Mutating a nanobody against the phosphocarrier protein HPr

A leucine on a helix of the target stood out at this site, with side chains from the nanobody's CDR1, framework and CDR3 gathered around it. The target was HPr, a phosphocarrier protein from Desulfobulbaceae. All structures here were predicted, and the changes in binding were computed from them rather than measured.

Target sequence: MTVLQKEMKVGIHCGVHGRVAVKLAEIAEKNKVDMEIISEKEQVNCRSILEVLGLALVQGSHICVRAEGKQAAKALITVKSLLAGQKI

Starting nanobody: QVQLQESGGGLVQAGGSLRLSCAASGSTSGIATMGWYRQAPGKEREFVAGITSAGRTFYADSVKGRFTISRDNAKNTVYLQMNSLKPEDTAVYYCAVVLRRYNPDLGYYYRSGAYWGQGTQVTVSS

Folding the sequences together gives this model.
């Protein structure tokens, strides 16, 4: 089982709002990965929209995203694009 | 152990309104984000709305402008005001809460996954 993690910066102007949290959950589900965000000693599961929203991530937040599964690399690339404000 | 009790569901005509309530009881220390999901027959459960302990609100695109989430932290209760209801809003609505826990072995706070209520039926007739 592949475990990868990458540091990322939130580039979305309004931060990680509801639509972004939904897309994070979808990326984890679609790629069949266990995926977590770690931010300032807070760890949340990306499949849980309520956990992700609770981080209240804003533009410029530095986070670590960890993914476990065969498609972990693809998932992390997609998350990085999403958080940069790119079309995914 | 957290117990969640939803109320306020029922049958309503299209264009009507309902207000759902969900009270959390039991081991309620550390309740962080509260929210609502819904599940229509034959479909997967989907996010509807969430509210943080600080009062920041989030909505699914399909309900924005029609639904309003609020909470009473003293009562550990979350509300969903549903206006301009449509037949496609027909679903079982589930209350969910997330607890914030500290993991002393890892030195991190984590959310123990969402705790769920048993659901309340909302039926919107045309």
């Amino acid at each position: 089982m592949t475990v990868l993690q990458k540091e990322m910066k939130v580039g979305i102007h309004c931060g990680v709002h509801g639509r972004v949290a939904v897309k994070l959950a979808e990326i984890a589900e679609k790629n069949k990965v266990d995926m977590e965000i770690i931010s300032e000693k807070e760890q949340v599961n990306c499949r849980s929209i309520l956990e992700v929203l609770g981080l209240a991530l804003v533009q410029g937040s530095h986070i670590c995203v960890r993914a476990e599964g065969k498609q972990a690399a693809k998932a992390l690339i997609t998350v990085k694009s999403l958080l940069a404000g790119q079309k995914i | 152990q957290v117990q969640l009790q939803e109320s306020g569901g029922g049958l309503v005509q299209a264009g009507g309104s309902l207000r759902l309530s969900c009270a959390a009881s039991g081991s309620t220390s550390g309740i962080a984000t509260m929210g609502w999901y819904r599940q229509a027959p034959g479909k997967e459960r989907e996010f509807v709305a969430g509210i943080t302990s600080a009062g920041r609100t989030f909505y699914a695109d399909s309900v924005k402008g029609r639904f309003t989430i609020s909470r009473d932290n003293a009562k550990n209760t979350v509300y969903l005001q549903m206006n301009s209801l449509k037949p496609e809003d027909t679903a079982v609505y589930y209350c969910a809460v997330v607890l914030r826990r500290y993991n002393p072995d890892l030195g991190y706070y984590y959310r123990s996954g969402a705790y769920w209520g048993q659901g309340t039926q909302v039926t919107v007739s045309s």

Numbering is sequential along each chain and follows no antibody scheme. The leucine was target Leu50, which formed a hydrophobic patch with Ile49 and Leu53. Nearby, the binder's CDR3 ran alongside target Lys41, Glu42 and Gln43.

1. Y110L replaced a CDR3 tyrosine that only grazed target Gln43. Predicted affinity was lower than for the starting design. The mutant could not be placed reliably on the target, and so faint an original contact does not explain the loss.

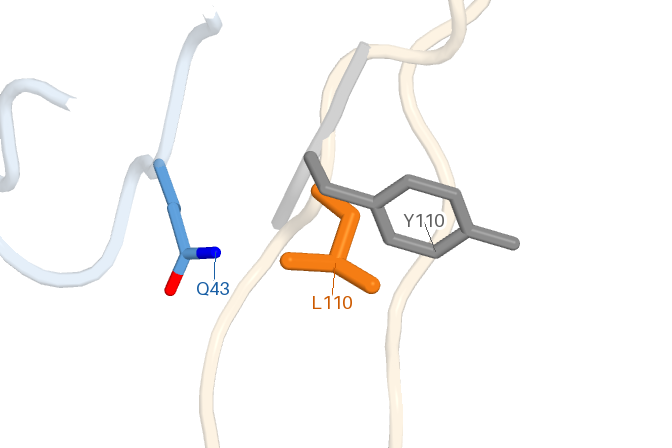
Y110L beside target Gln43, with the old side chain in gray, the new one in orange and the target residue in blue. Only one of the repeated predictions is pictured each time, with dashes for its possible hydrogen bonds; some don't hold up in repeat predictions, and the text doesn't count them.

2. R111S shortened a CDR3 arginine that made a salt bridge with target Glu42, paired backbones with Gln43, lay against Val44 and Glu51, and hydrogen-bonded to the Gly54 backbone. Predicted affinity was about the same, so the starting design was kept. The serine rested on target Glu51 and hydrogen-bonded to it, which may have offset the lost contacts.

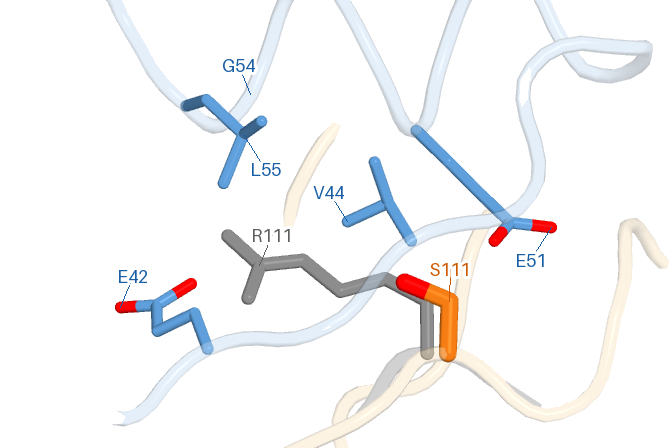
R111S among target Glu42, Val44, Glu51, Gly54 and Leu55.

3. S112Y put a large ring on a CDR3 position in marginal contact with target Glu51. By the score, the mutant was level with the starting design, and it was not adopted. The tyrosine engaged Glu51 no more than the serine had, suggesting that its extra bulk stayed outside the interface.

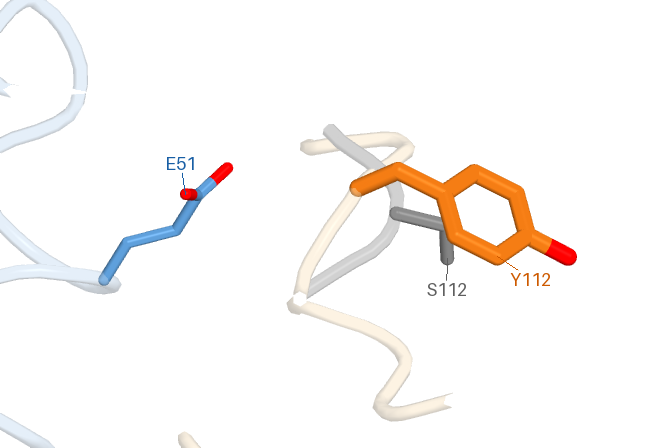
S112Y near target Glu51.

4. T33V exchanged a hydroxyl for a methyl on the CDR1 threonine that sat against target Leu50. This was inferior to the starting design by the score. No dependable pose emerged, but since the two side chains are similar in size, the threonine's polarity may have mattered.

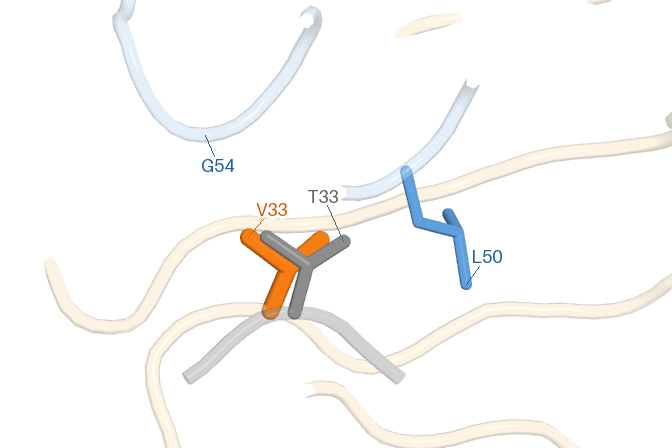
T33V with target Leu50 and Gly54.

5. F58Y, Y108L and R111S came together. In CDR2, Phe58 had covered target His17, Gly18 and Leu53. In CDR3, Tyr108 had leaned on target Ile38 and Lys41, and Arg111 had the contacts described in round 2. Predicted affinity was far higher, and this became the best design so far. Tyr58 kept target His17 and Leu53, Leu108 kept Lys41, and Ser111 again hydrogen-bonded to Glu51. Because R111S alone had been neutral, the gain probably involved one or both of the other mutations, perhaps jointly with the serine. The contacts offer no clear explanation.

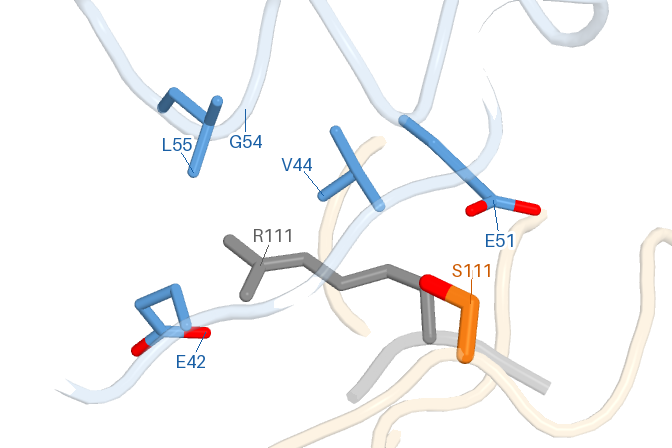
R111S, one of this round's mutations, with target Glu42, Val44, Glu51 and Gly54.

6. L108Q put a polar amide in place of the binder's new leucine, which lay against target Lys41. The mutant had lower predicted affinity than the round 5 design. Glutamine only skimmed target Ile38, Lys41 and Gln43. Leucine, like the earlier tyrosine, probably offered a better surface for the hydrocarbon stretch of the lysine.

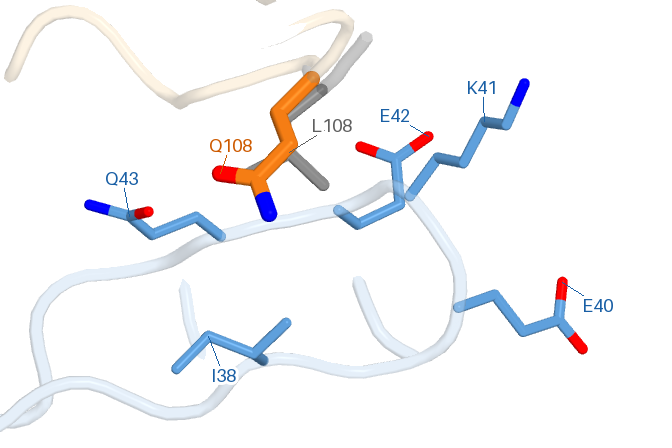
L108Q with target Ile38, Lys41 and Gln43.

7. T33I, V97L and Y109L spanned CDR1 and CDR3. Binder Thr33 touched target Leu50 and by now also hydrogen-bonded to its backbone, while Val97 had no lasting contact. Tyr109 paired backbones with target Lys41 and Gln43 and rested on Glu42. The combination was inferior by the score. Ile33 reached target Leu50, Leu53 and Gly54 without the hydrogen bond, Leu97 brushed Leu50, and Leu109 preserved the tyrosine's contacts. Binder Tyr37, Tyr58 and Ser111 even gained hydrogen bonds to the target backbone. Losing the threonine hydroxyl would fit round 4, but no mutation was isolated here.

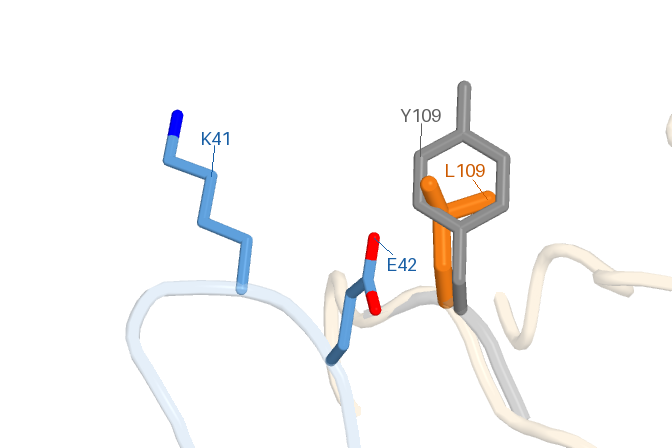
Y109L alongside target Lys41 and Glu42.

8. T33E introduced a charge where the binder's threonine met the side chain and backbone of target Leu50. Predicted affinity came out far lower. The glutamate lay against target Leu50 and Gly54 but lacked the hydrogen bond, and binder Tyr58 lost target His17. A carboxylate cannot donate to a backbone carbonyl, and it was probably costly to bury beside a leucine and near the target's acidic Glu51.

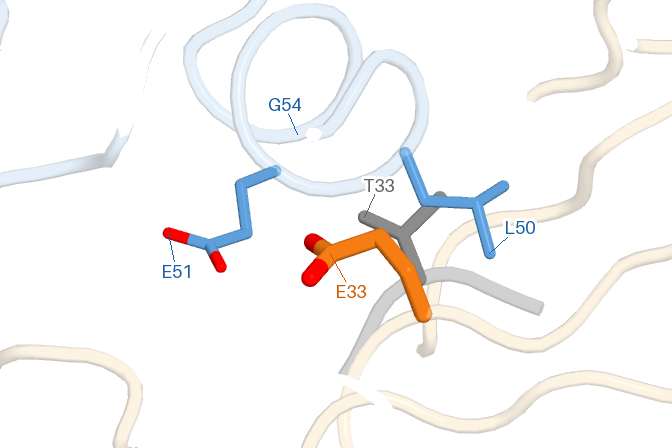
T33E with target Leu50, Glu51 and Gly54.

9. G35Y, R56K and S111G altered each CDR. Binder Gly35 had been just within reach of target Leu50, Arg56 had grazed target Ala56 and Val58, and Ser111 had hydrogen-bonded to target Glu51. The result was far inferior by the score. With no reliable pose, the cause is uncertain, though a tyrosine at position 35 may have crowded the space that Leu50 occupied.

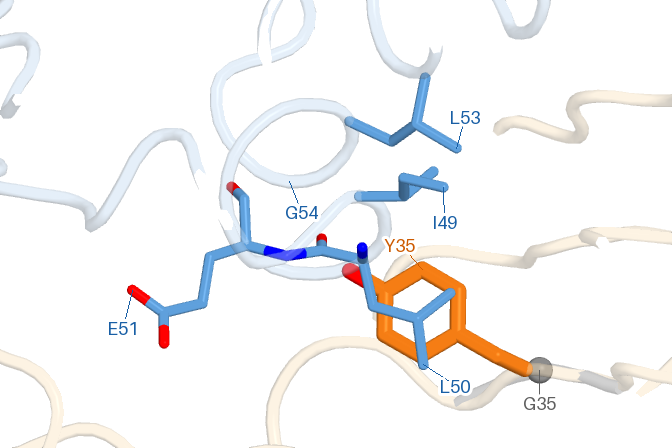
G35Y laid onto the earlier design's pose, with target Ile49, Leu50, Glu51 and Leu53.

10. Y58L removed the CDR2 ring that lay over target His17 and Leu53. Compared with the best design so far, predicted affinity was lower. Leucine contacted target Gly18 and Leu53 but not His17. Around Leu53, binder Thr52 gained packing and Arg56 a hydrogen bond to the backbone, while Phe47 lost contact. An aromatic ring, whether phenylalanine or tyrosine, seems better shaped to span His17 and Leu53.

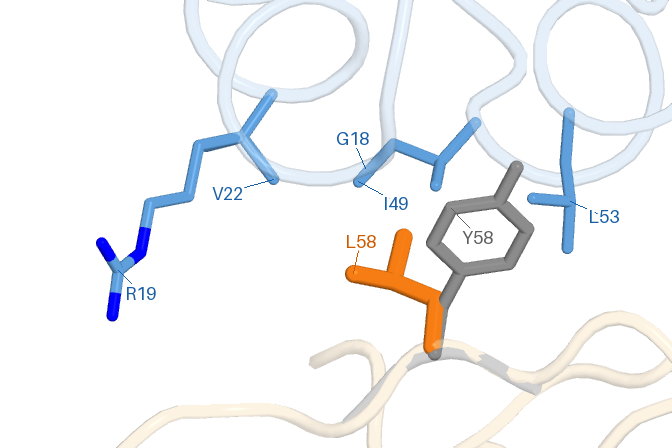
Y58L with the old binder laid onto the new pose, showing target Gly18, Arg19, Val22, Ile49 and Leu53.

11. G107L added a side chain to a CDR3 glycine at the fringe of target Lys41. Predicted affinity hardly moved, and the glycine was retained. Leucine made the same glancing contact, so it probably found little target surface to cover.

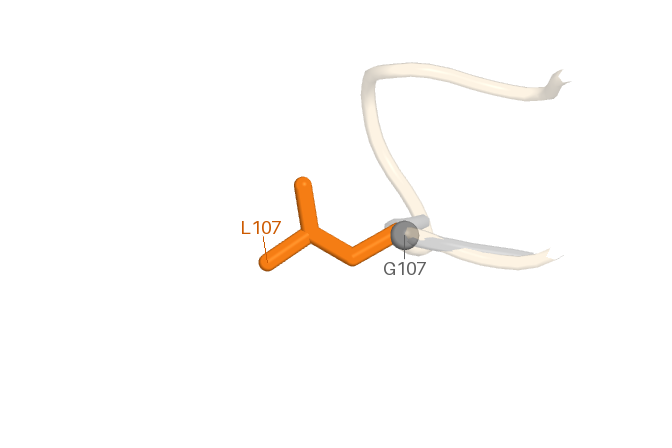
G107L, with no target residue close enough to be drawn.

12. T52G stripped the side chain from a CDR2 threonine that lightly touched target Leu53 and Gly54. By the score, this was inferior to the round 5 design. Glycine made no consistent contact, although binder Tyr58 gained a hydrogen bond to the backbone of target Leu53. The threonine may have filled the rim of the interface or steadied CDR2.

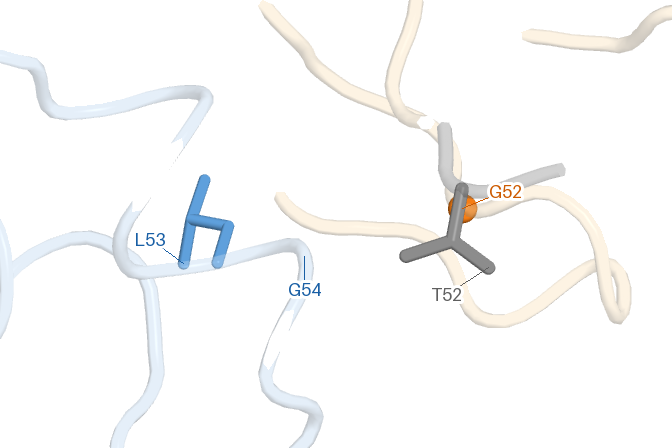
T52G near target Leu53 and Gly54.

13. G35F placed a ring, with no accompanying mutation, on the CDR1 glycine that just reached target Leu50. Predicted affinity was far lower. As with tyrosine in round 9, no trustworthy pose was found. A hydrophobic ring would normally suit a leucine partner, so the likely problem was lack of room.

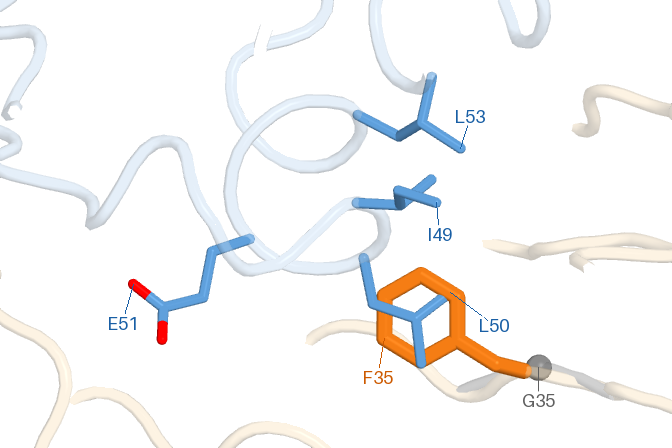
G35F laid onto the earlier design's pose, with target Ile49, Leu50, Glu51 and Leu53.

14. A96M, V98Y and S111H each enlarged a CDR3 side chain. Ala96 had brushed target Leu50, Val98 had nestled against Leu50 and Glu51, and Ser111 had hydrogen-bonded to Glu51. This mutant was far inferior by the score. It could not be positioned with confidence. Crowding against the target helix is plausible, but the loss cannot be assigned to any one mutation.

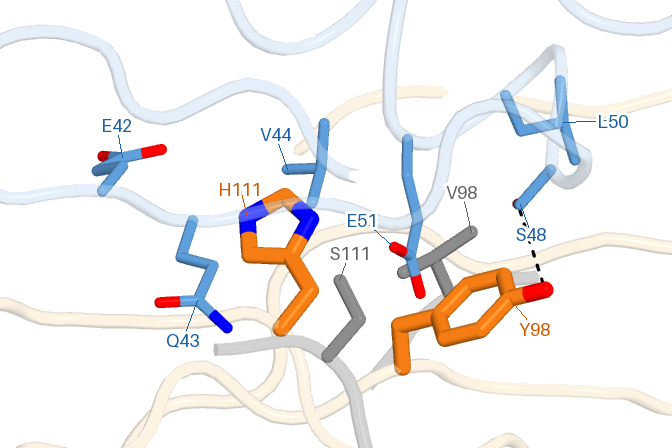
V98Y and S111H with target Glu42, Val44, Leu50 and Glu51.

15. Y110R changed the CDR3 tyrosine that still only grazed target Gln43. Predicted affinity was higher than for the round 5 design, making this the best design so far. Arg110 and binder Leu108 both settled against Gln43, and Ser111 paired backbones with it. The backbone of binder Gly113 hydrogen-bonded to target Glu51, while Thr33 lost its hydrogen bond to target Leu50. Arginine's long, polar-tipped chain may lie along the glutamine better than tyrosine or the leucine of round 1, drawing the loop closer.

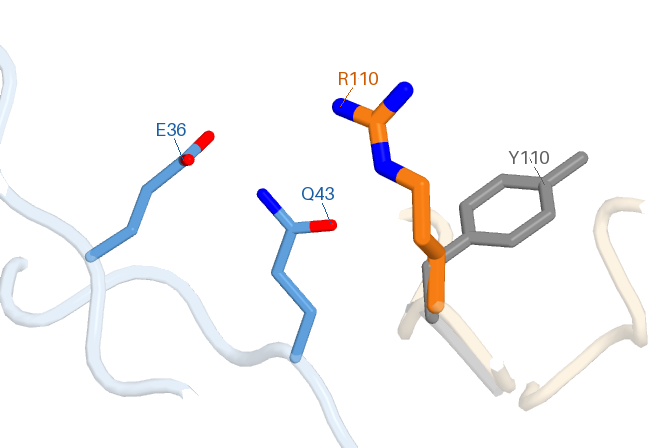
Y110R with target Glu36 and Gln43.

16. A114D put an acid on a CDR3 alanine in slight contact with target Glu51. The mutant was superior to the round 15 design by the score and was carried forward. Asp114 hydrogen-bonded to target Ser48, just before the helix. It also sat near the like charge of Glu51, but the new bond apparently outweighed any repulsion.

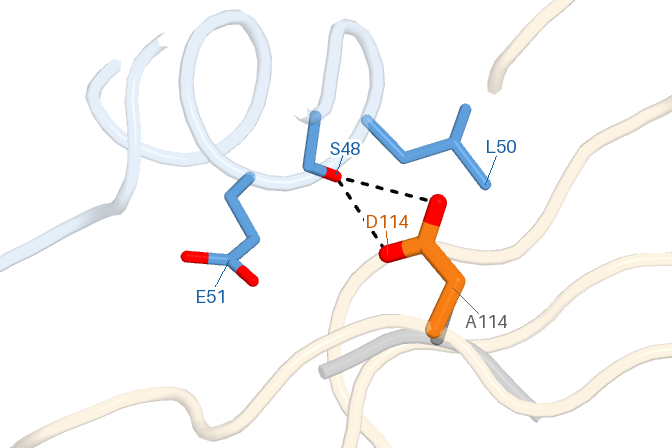
A114D with target Ser48, Leu50 and Glu51.

17. T33N, R101V and Y102W changed the CDR1 threonine resting on target Leu50, along with two CDR3 residues that had no persistent target contact. Predicted affinity was far lower than for the round 16 design. Asn33 touched Leu50 and hydrogen-bonded to its backbone, while Val101 and Trp102 found no steady partner. These contacts do not explain the drop, which could reflect a poorer fit at position 33 or a change in the shape of CDR3.

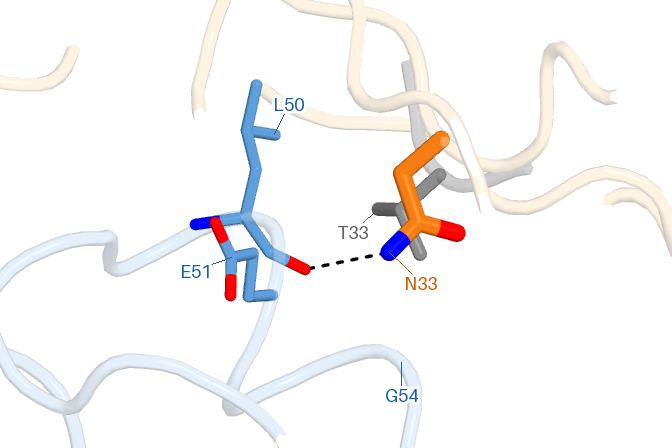
T33N with target Leu50, Glu51 and Gly54.

The best design overall came from round 16 and carried F58Y, Y108L, Y110R, R111S and A114D. Its predicted affinity was far higher than the starting design's. Its interface was modelled with confidence and included a salt bridge between framework Asp61 and target Arg19.

Final nanobody: QVQLQESGGGLVQAGGSLRLSCAASGSTSGIATMGWYRQAPGKEREFVAGITSAGRTYYADSVKGRFTISRDNAKNTVYLQMNSLKPEDTAVYYCAVVLRRYNPDLGLYRSSGDYWGQGTQVTVSS

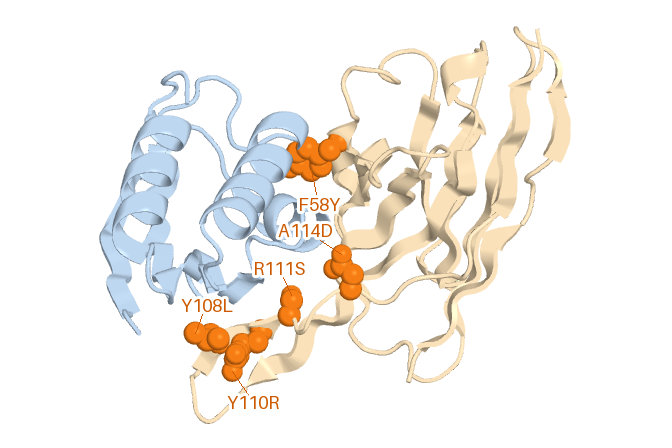
The whole final complex, with the target in pale blue, the binder in pale orange and the side chains that differ from the start as orange spheres.

Against this target, the predictions favored a close fit around Ile49, Leu50 and Leu53. The binder supplied it with framework aromatics Tyr37 and Phe47, a compact Val98 and a small, polar Thr33, with Gly35 apparently leaving room. They also favored an aromatic ring at binder position 58 to span target His17 and Leu53, and threonine over glycine at 52.

Along target Lys41 to Gln43, the favored CDR3 paired backbones through positions 109 and 111. It offered a hydrophobic leucine at 108 for Lys41, Arg100 for Glu42, and a long arginine at 110 for Gln43. A small serine sufficed at 111 beside target Glu51, and an aspartate at 114 provided a hydrogen-bond partner for target Ser48.

The predictions disfavored a ring at binder position 35, valine or especially glutamate at 33, leucine at 58 or 110, glutamine at 108, and enlarging 96, 98 and 111 together. Extra bulk at the peripheral positions 107 and 112 brought no predicted benefit.